# A nanobody against a deoxyribose-phosphate aldolase-like protein

A histidine near the end of a helix distinguished this site on a deoxyribose-phosphate aldolase-like protein. Two loops of the binder, a nanobody, converged on it with both packing and hydrogen bonds. None of the binders described here was made or tested, and all structures and binding effects are predictions.

Target sequence: MKLNKYIDHTLLKPEATATDIEKLCLEAKQYEFASVCVNPTYVSLAYELLQDTNVNVCVVVGFPLGANITETKIMEITNALHDGASEIDMVMNISQFKSNNYDLVADEMRACKKAAGEAVVKVYHITTRILLTLFYQHNRKLANTPNFINTPSYSLSTLP

Starting nanobody: QVQLVESGGGLVQAGGSLRLSCAASGRSLRNHVMAWFRQAPGKEREFVAAVNWVRVTEYADSVKGRFTISRDNAKNTVFLQMNSLKPEDTAVYYCAAMRGPLRDMRPEDAAYWGQGTQVTVSS

Folding the sequences together gives this model.
Amino acid sequence: MKLNKYIDHTLLKPEATATDIEKLCLEAKQYEFASVCVNPTYVSLAYELLQDTNVNVCVVVGFPLGANITETKIMEITNALHDGASEIDMVMNISQFKSNNYDLVADEMRACKKAAGEAVVKVYHITTRILLTLFYQHNRKLANTPNFINTPSYSLSTLP
Amino acid sequence: QVQLVESGGGLVQAGGSLRLSCAASGRSLRNHVMAWFRQAPGKEREFVAAVNWVRVTEYADSVKGRFTISRDNAKNTVFLQMNSLKPEDTAVYYCAAMRGPLRDMRPEDAAYWGQGTQVTVSS
């Protein structure tokens, strides 16, 4: 089993340029990584560079704070899917979770997963362990859909 | 090399249904948008429907609600279910694998074309 097939080659720095994304995509293609992970503005560029390869395009949604309203996250998802993304790395609403608004967080995750359709959805947040426990207890349907996958690790240095 | 082969065309009365198939062979097209276009005599080739690798779809306004595009990636096959057919749907229907994402589907953006299958809707 090749370990390179489990790597999400990521560039999310706010100052990243198109040239940096081209290098990211060439590296992912050369080493046959599973995906590249980019900000929404670079999804179409990454897709055009990688569409003839087995490397998937992953986009971040609600990144980095998770604080965008649900409708904005849904629009990011739908636009990214049209632009060439096949994987979604979303940040849940951490503030609403810490405010004990667990039903609102669960409702948002369900709406975003529905908007993602057949795309792979991965969730990133500082309190992933706690939220996954609550999701499995409250949202078994969400955890059982074919689009839900355990989140690969990001470097925590990419969050404020 | 990539080949796209359409089938399922034919003659049908208005109000009827047809199901077109497009079998792809050669190279994997898993990351391509797959689309159907059609061309009536004396007209330009026009977009009908498209589906991407995660089954997001787009339709021309003239066929929304009547046509359904789908894909089976395991069989490398794309389908077009055409219901409530009208004489205006009479055309040669072409399968295409598109270059680029699911936006503004134009014939010049196709990387590969099928040979076409005739659909004729009689009144």
């Amino acid at each position: 089993m090749k370990l390179n097939k489990y790597i999400d080659h990521t560039l999310l720095k706010p100052e990243a340029t198109a040239t940096d994304i081209e290098k990211l995509c060439l590296e992912a293609k050369q080493y046959e990584f599973a995906s590249v992970c980019v900000n929404p503005t670079y999804v179409s560029l990454a897709y055009e560079l990688l569409q003839d390869t087995n490397v998937n395009v992953c986009v971040v949604v609600g990144f980095p704070l998770g604080a965008n309203i649900t409708e904005t996250k849904i629009m990011e998802i739908t636009n990214a899917l049209h632009d060439g993304a096949s994987e979604i790395d979303m940040v849940m609403n951490i503030s609403q979770f810490k405010s004990n608004n667990y039903d609102l967080v669960a409702d948002e995750m369900r709406a975003c997963k529905k908007a993602a359709g057949e795309a792979v959805v991965k969730v990133y947040h500082i309190t992933t362990r706690i939220l996954l426990t609550l999701f499995y207890q409250h949202n078994r349907k969400l955890a059982n859909t074919p689009n839900f996958i355990n989140t690969p690790s990001y470097s925590l240095s990419t969050l404020p | 090399q990539v080949q796209l082969v359409e089938s399922g065309g034919g003659l049908v009365q208005a109000g009827g249904s047809l199901r077109l198939s497009c079998a792809a062979s050669g190279r994997s097209l898993r990351n391509h948008v797959m689309a159907w276009f059609r061309q009536a005599p004396g007209k330009e080739r026009e977009f009908v429907a498209a589906v991407n690798w995660v089954r997001v779809t787009e339709y021309a306004d003239s066929v929304k609600g009547r046509f359904t595009i789908s894909r089976d990636n395991a069989k490398n096959t794309v389908f077009l279910q055409m219901n409530s057919l009208k004489p205006e749907d009479t055309a040669v229907y072409y399968c295409a694998a598109m270059r680029g994402p699911l936006r503004d589907m134009r014939p010049e953006d196709a990387a590969y074309w099928g040979q076409g299958t005739q659909v004729t809707v009689s009144s």

Residues are numbered sequentially along each chain, without an antibody scheme. The binder's CDR1 loop lay along the target from Tyr47 to Asn54, CDR2 reached from His82 toward Ala119, and CDR3 spanned Tyr47, His82 and Asp83. Each candidate was made by mutating the running best, initially the starting nanobody.

## CDR1 and CDR3 around target Gln51

The first candidate changed binder Asn31 to Ile, Gly100 to Asn and Pro101 to Phe. Asn31 had rested on target Gln51 and hydrogen-bonded to Tyr47 and the Thr53 backbone. The Gly100 backbone had bonded to target Tyr47 and Gln51, while Pro101 lay against Tyr47 and Asp83. The predicted effect was much weaker binding, and no reliable pose emerged. Lost polar contacts or a reshaped CDR3 could have been responsible.

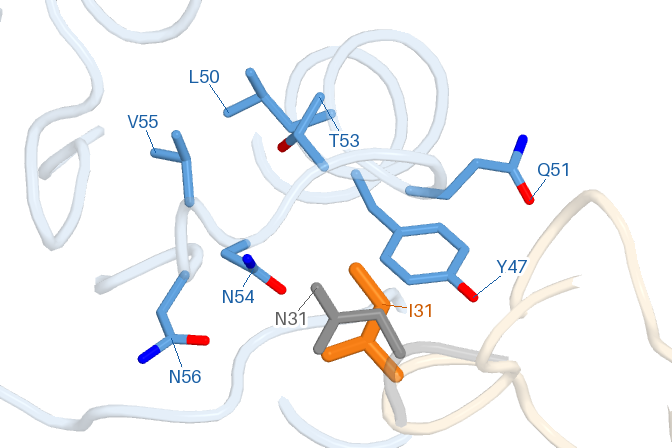
Binder Asn31 to Ile is shown with the old side chain gray, the new one orange, and target residues including Tyr47, Gln51 and Thr53 blue. Each close-up shows one of several predicted models, with close polar atoms joined by dashes; the text counts only contacts that most of the models share.

Binder Asn31 to Ile was next paired with Met98 to His, at a position that had only grazed target Gln51. If these mutations were introduced, binding was expected to weaken sharply. The pose was uncertain. Isoleucine cannot make asparagine's side-chain hydrogen bonds, a plausible cost in both candidates, though it was never isolated.

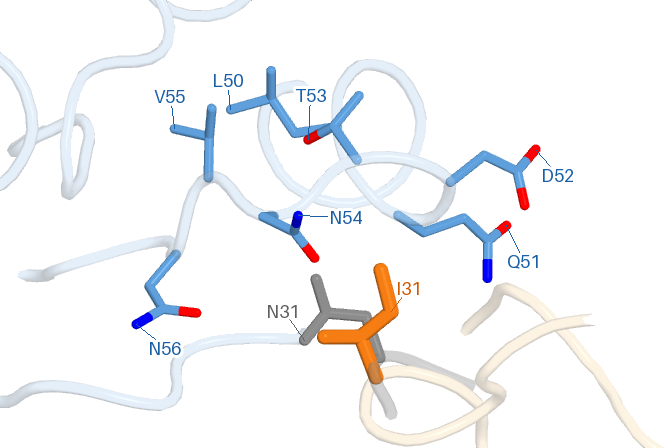
Binder Asn31 to Ile is overlaid on the earlier pose near target Gln51 and Thr53.

## The surface around target His82 and its flanks

Binder Val54 to Ile and Val56 to Ser altered two packing residues, the former against target Ser86 and Ala119, the latter against Leu81 and His82. The pair was predicted to leave the nanobody far less able to bind. No dependable complex was obtained, but serine may have offered too little nonpolar surface to cover Leu81.

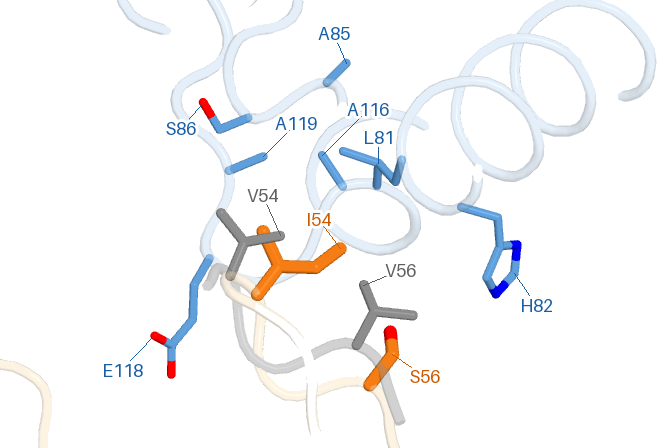
Binder Val54 to Ile and Val56 to Ser appear with target Leu81, His82 and Ala119.

Another candidate combined binder Asn52 to Thr, Arg55 to Ala and Leu102 to Phe. Asn52 had bonded to the target's Leu81 backbone, Arg55 had formed a salt bridge with Glu118, and Leu102 had met His82 through packing and a backbone-to-backbone hydrogen bond. This variant was expected to bind more weakly than the running best. Its placement was unresolved, though threonine may have been too short to reach Leu81.

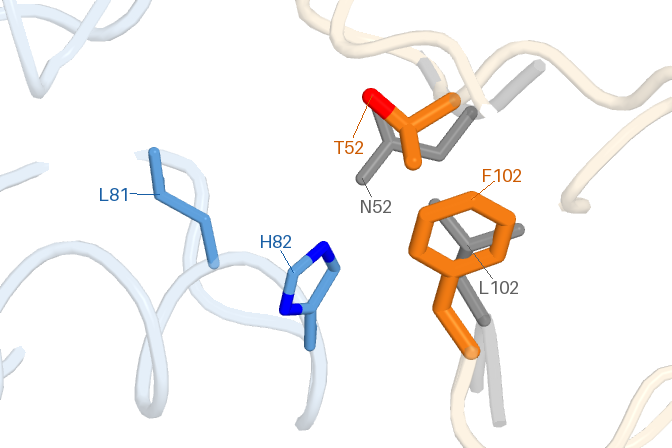
Binder Leu102 to Phe and Asn52 to Thr are drawn beside target Leu81 and His82.

Binder Asn31 to Trp, Arg55 to Pro and Leu102 to Tyr replaced residues lying against target Gln51, Glu118 and His82, respectively. Set against the running best, predicted binding was far worse. With no trustworthy pose, crowding by the new rings and backbone strain from proline remained conjectures.

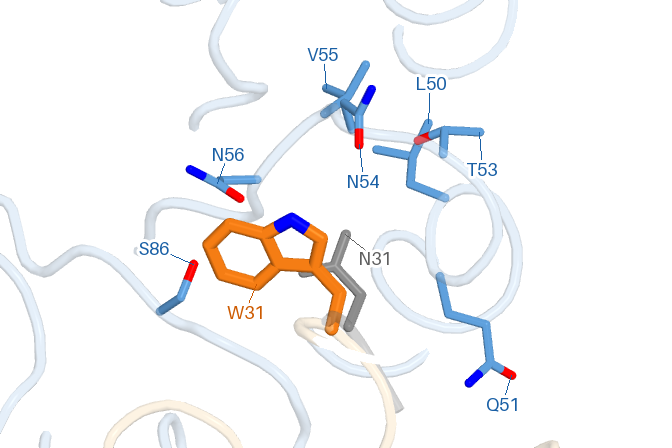
Binder Asn31 to Trp is superimposed on the earlier pose near target Gln51 and Asn56.

Binder Val54 to Gly removed the side chain beside target Ser86 and Ala119, while Glu58 to Gln neutralized a hydrogen-bond partner of target His82. The computed effect was weaker binding. The model settled on no clear arrangement, and either lost packing or altered bonding to the histidine might have contributed.

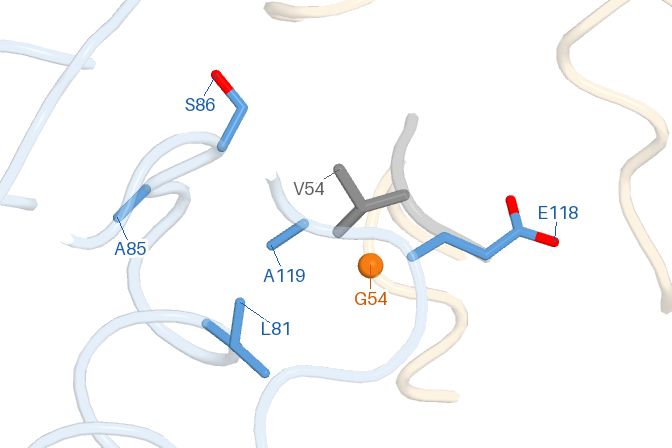
Binder Val54 to Gly is shown with target Leu81, Ser86 and Ala119.

Binder His32 to Asn and Leu102 to Ser replaced a residue hydrogen-bonded to target Asp52 and one nestled against His82. With both introduced, binding was predicted to fall steeply. New contacts could not be assigned, but the smaller side chains perhaps left both patches poorly covered.

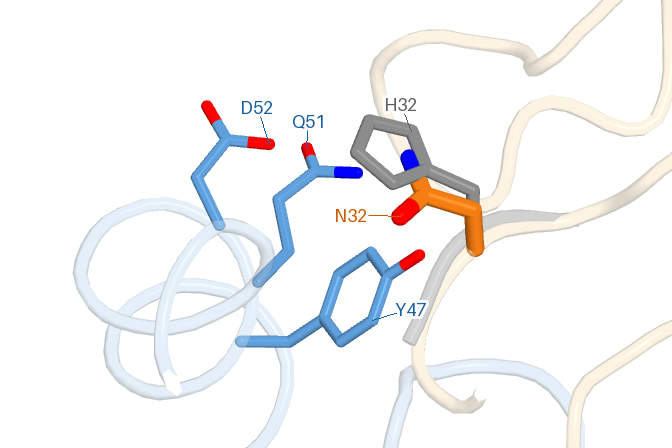
Binder His32 to Asn appears near target Tyr47, Gln51 and Asp52.

## CDR3 over target Tyr47 and Asp83

Binder Leu102 to Phe, beside target His82, was joined by Arg103 to Ser, at the salt bridge with target Asp83. The resulting nanobody was modelled as less able to bind. Its orientation was uncertain, although serine could not have replaced the positive charge that complemented the aspartate.

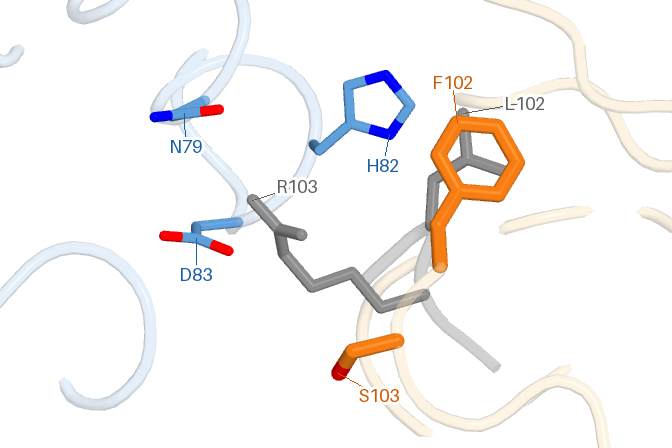
Binder Leu102 to Phe and Arg103 to Ser are shown with target His82 and Asp83.

The next candidate carried binder Val33 to Ile, Pro101 to Val and Leu102 to Tyr. Val33 had brushed target Tyr47, Pro101 had covered Tyr47 and Asp83, and Leu102 had adjoined His82. The variant was expected to bind much more weakly than the running best, and it lacked a convincing pose. Removing the proline ring may have loosened a loop shaped to fit the target.

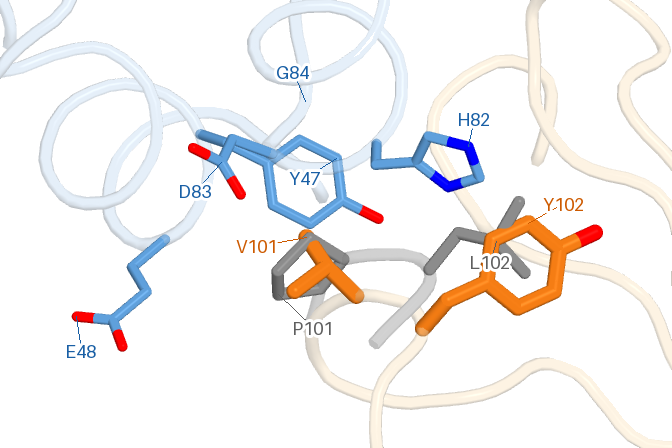
Binder Pro101 to Val and Leu102 to Tyr appear with target Tyr47, His82 and Asp83.

Binder Val54 to Gln and Pro101 to Asn placed amides where nonpolar side chains had met target Ser86 and Ala119, and Tyr47 and Asp83, respectively. Compared with the running best, computed binding was worse. No firm geometry emerged, but burying amides without hydrogen-bond partners could have been costly.

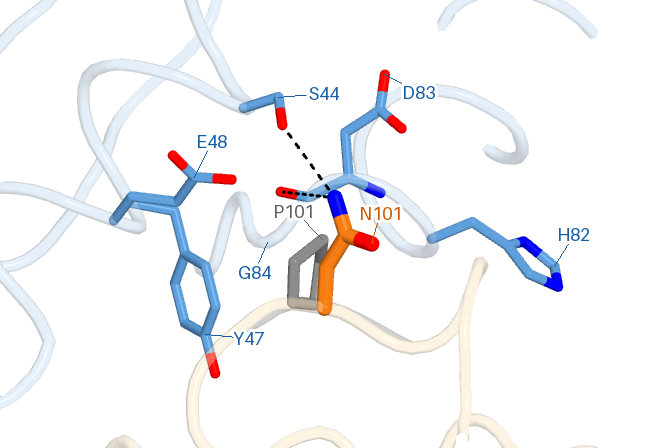
Binder Pro101 to Asn is drawn near target Tyr47, Glu48 and Asp83.

Binder Gly100 to Asp and Arg103 to Leu changed the backbone partner of target Tyr47 and Gln51 and the charged partner of Asp83. The predicted result was a large loss of binding. Although the pose was unreliable, a more negative CDR3 would plausibly be repelled by target Glu48 and Asp83.

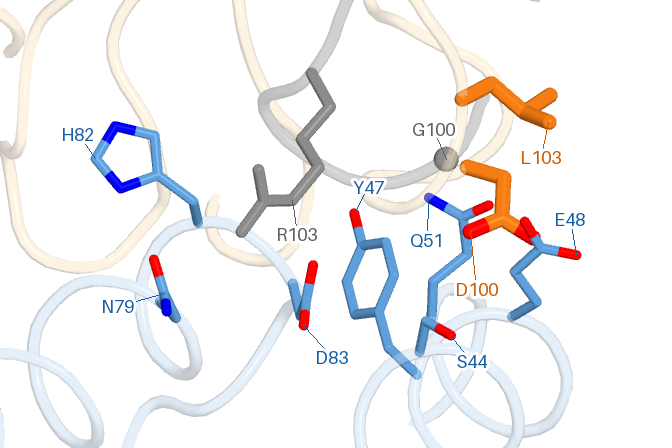
Binder Arg103 to Leu and Gly100 to Asp are laid onto the earlier pose near target Glu48, Gln51 and Asp83.

Binder Val56 to Thr altered the residue against target Leu81 and His82, and Arg99 to Gln altered one that scarcely reached Gln51. If both were made, binding was expected to weaken greatly. The contacts were unresolved. Like serine before it, threonine put a hydroxyl at a position that may have preferred hydrocarbon.

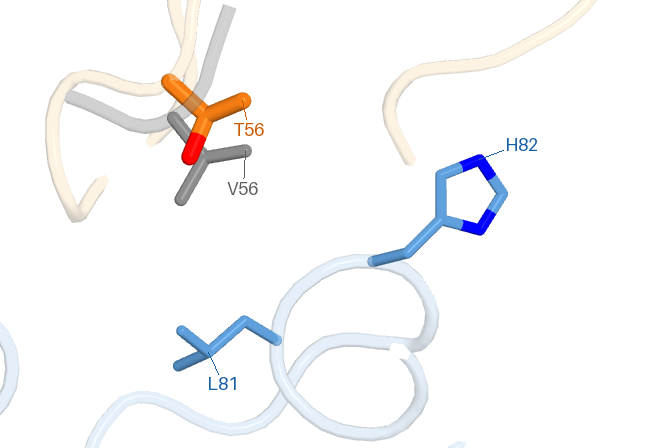
Binder Val56 to Thr is shown beside target Leu81 and His82.

## The target loops at Asp52 and Ser86

Binder His32 to Tyr changed the hydrogen-bond partner of target Asp52, while Asp104 to Asn changed a residue with no persistent target contact. This variant was predicted to be better able to bind, and it became the running best. Tyr32 kept the bond to Asp52 and added packing against Gln51, whereas Asn104 still made no steady contact. The larger ring may have helped, but so might removing a negative charge near an acidic surface.

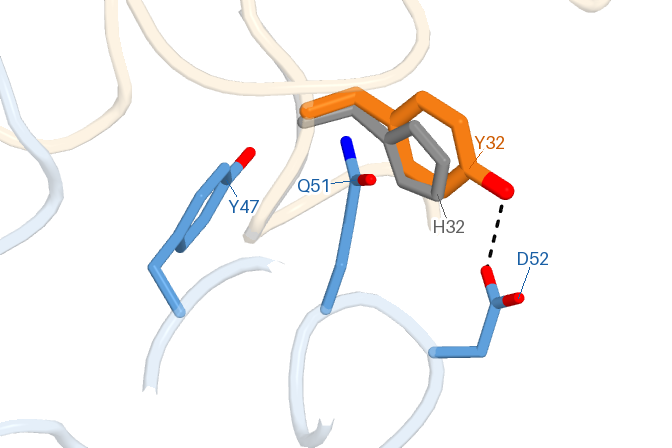
Binder His32 to Tyr appears with target Tyr47, Gln51 and Asp52.

On that background came binder Val54 to Thr, Glu58 to Asp and Met105 to Phe. Val54 had touched target Ser86, Glu118 and Ala119, Glu58 had bonded to His82, and Met105 had no lasting partner. The variant was expected to bind far more weakly than the running best. It could not be placed reliably, and the shorter aspartate may have fallen short of the histidine.

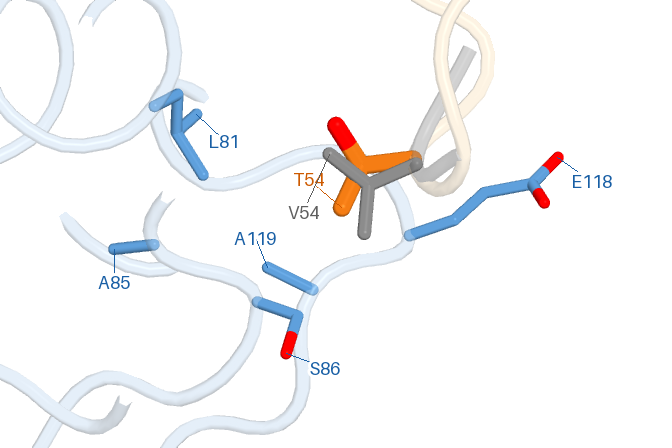
Binder Val54 to Thr is drawn with target Ser86, Glu118 and Ala119.

Binder Glu58 to Asp, facing target His82, was also combined with Tyr32 to Trp and Met98 to Arg. Tyr32 had engaged target Gln51 and Asp52, and the Met98 backbone by now bonded to Gln51. Relative to the running best, modelled binding was much worse, with no secure pose. The shortened acid was again a suspect, as was the loss of tyrosine's hydroxyl.

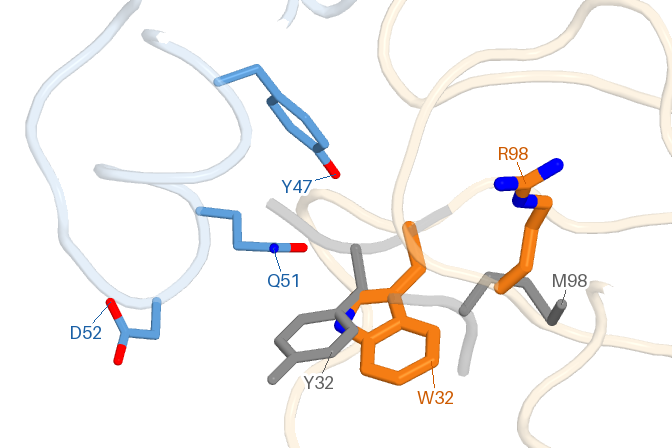
Binder Tyr32 to Trp and Met98 to Arg appear near target Gln51 and Asp52.

Binder Arg30 to Ser accompanied Val54 to Thr in another candidate. Arg30 had only skimmed target Thr53, Asn54 and Asn56, while Val54 sat against Ser86, Glu118 and Ala119. The computed effect was far weaker binding. No clear complex emerged, and the earlier contacts did not explain so large a change.

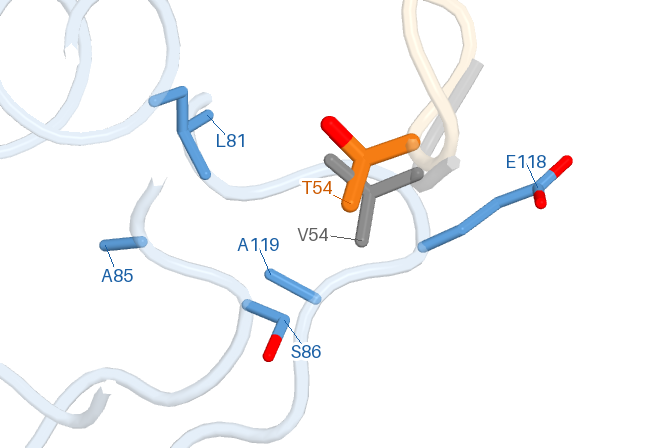
Binder Val54 to Thr is shown among target Leu81, Ser86 and Ala119.

Binder Trp53 to Gln, Val54 to Thr and Arg55 to Gly rewrote a stretch of CDR2. Trp53 had lain against target Tyr47, Gly84 and Ser86, Val54 against Ser86, Glu118 and Ala119, and Arg55 had paired with Glu118. With these introduced, binding was predicted to improve greatly, and the candidate became the running best.

Gln53 hydrogen-bonded to target Ser86 and the Gly84 backbone, Thr54 fitted against Leu81, Ser86 and Ala119, and Gly55 hardly reached Glu118. An amide may have suited this polar loop better than a bulky ring, with glycine allowing CDR2 to adjust. No mutation could take sole credit, and Thr54 had also appeared in candidates with much weaker predicted binding.

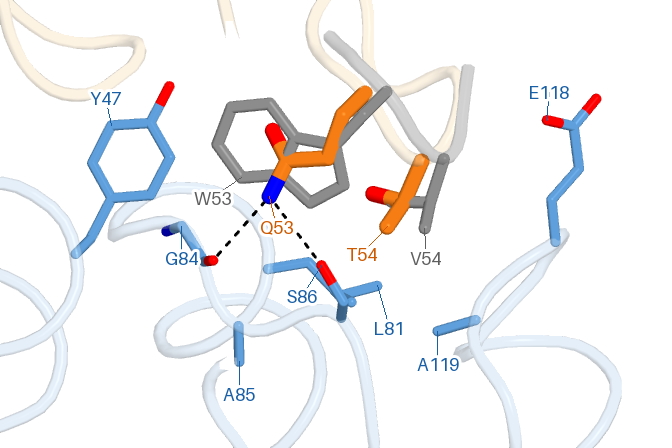
Binder Val54 to Thr and Trp53 to Gln are drawn with target Leu81, Gly84 and Ser86.

Binder Tyr32 to Met, Pro101 to Ser and Leu102 to Phe followed. Tyr32 had engaged target Gln51 and Asp52, Pro101 had covered Tyr47, Glu48 and Asp83, and Leu102 had held His82. The variant was modelled as less able to bind and was not kept.

Met32 lost the Asp52 bond and merely brushed Tyr47 and Gln51. Ser101 retained Tyr47 and Asp83 but lost Glu48, and Phe102 touched His82 without the backbone bond. These losses apparently outweighed new hydrogen bonds from binder Arg30 to target Asn54 and from binder Asn31 to target Asn56 and the Val55 backbone.

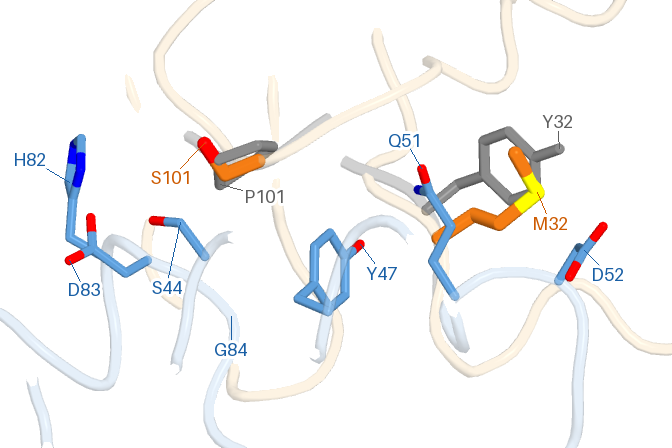
Binder Pro101 to Ser and Tyr32 to Met appear with target Tyr47, Asp52 and Asp83.

## The interface as a whole

The best design overall carried His32 to Tyr, Trp53 to Gln, Val54 to Thr, Arg55 to Gly and Asp104 to Asn. It was predicted to bind far better than the starting nanobody, with moderate confidence in the modelled interface.

Final nanobody: QVQLVESGGGLVQAGGSLRLSCAASGRSLRNYVMAWFRQAPGKEREFVAAVNQTGVTEYADSVKGRFTISRDNAKNTVFLQMNSLKPEDTAVYYCAAMRGPLRNMRPEDAAYWGQGTQVTVSS

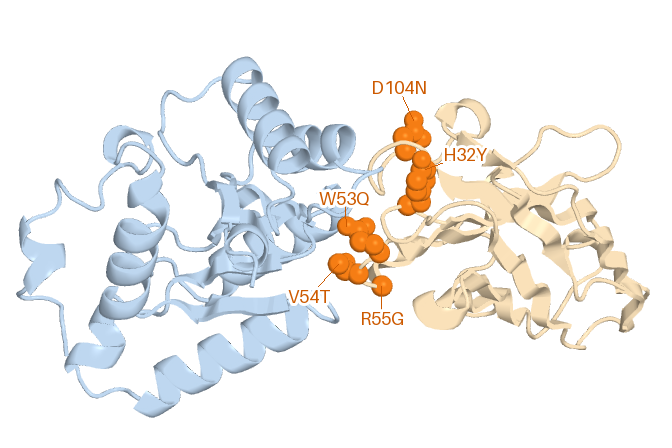
The final complex shows the target in pale blue and the binder in pale orange, with side chains that differ from the start as orange spheres.

Around target Gln51 and Asp52, the predictions favored a hydrogen-bonding ring at binder Tyr32 and a small amide at Asn31, with binder Arg27 adding a salt bridge to Asp52. At target Gly84 and Ser86, they favored polar Gln53 together with compact Thr54 and Gly55, a combination that needed no salt bridge to Glu118.

From target Leu81 to Asp83, the preferred binder kept hydrogen bonds from Asn52 and the long acid Glu58, nonpolar packing from Val56, Pro101 and Leu102, and the positive charge of Arg103. Because mutations always came in groups, these individual preferences remained inferences. The predictions argued against nonpolar replacements for binder Asn31, hydroxyls at position 56, a shorter acid at 58, aromatic rings at 102, and giving up Gly100, Pro101 or Arg103.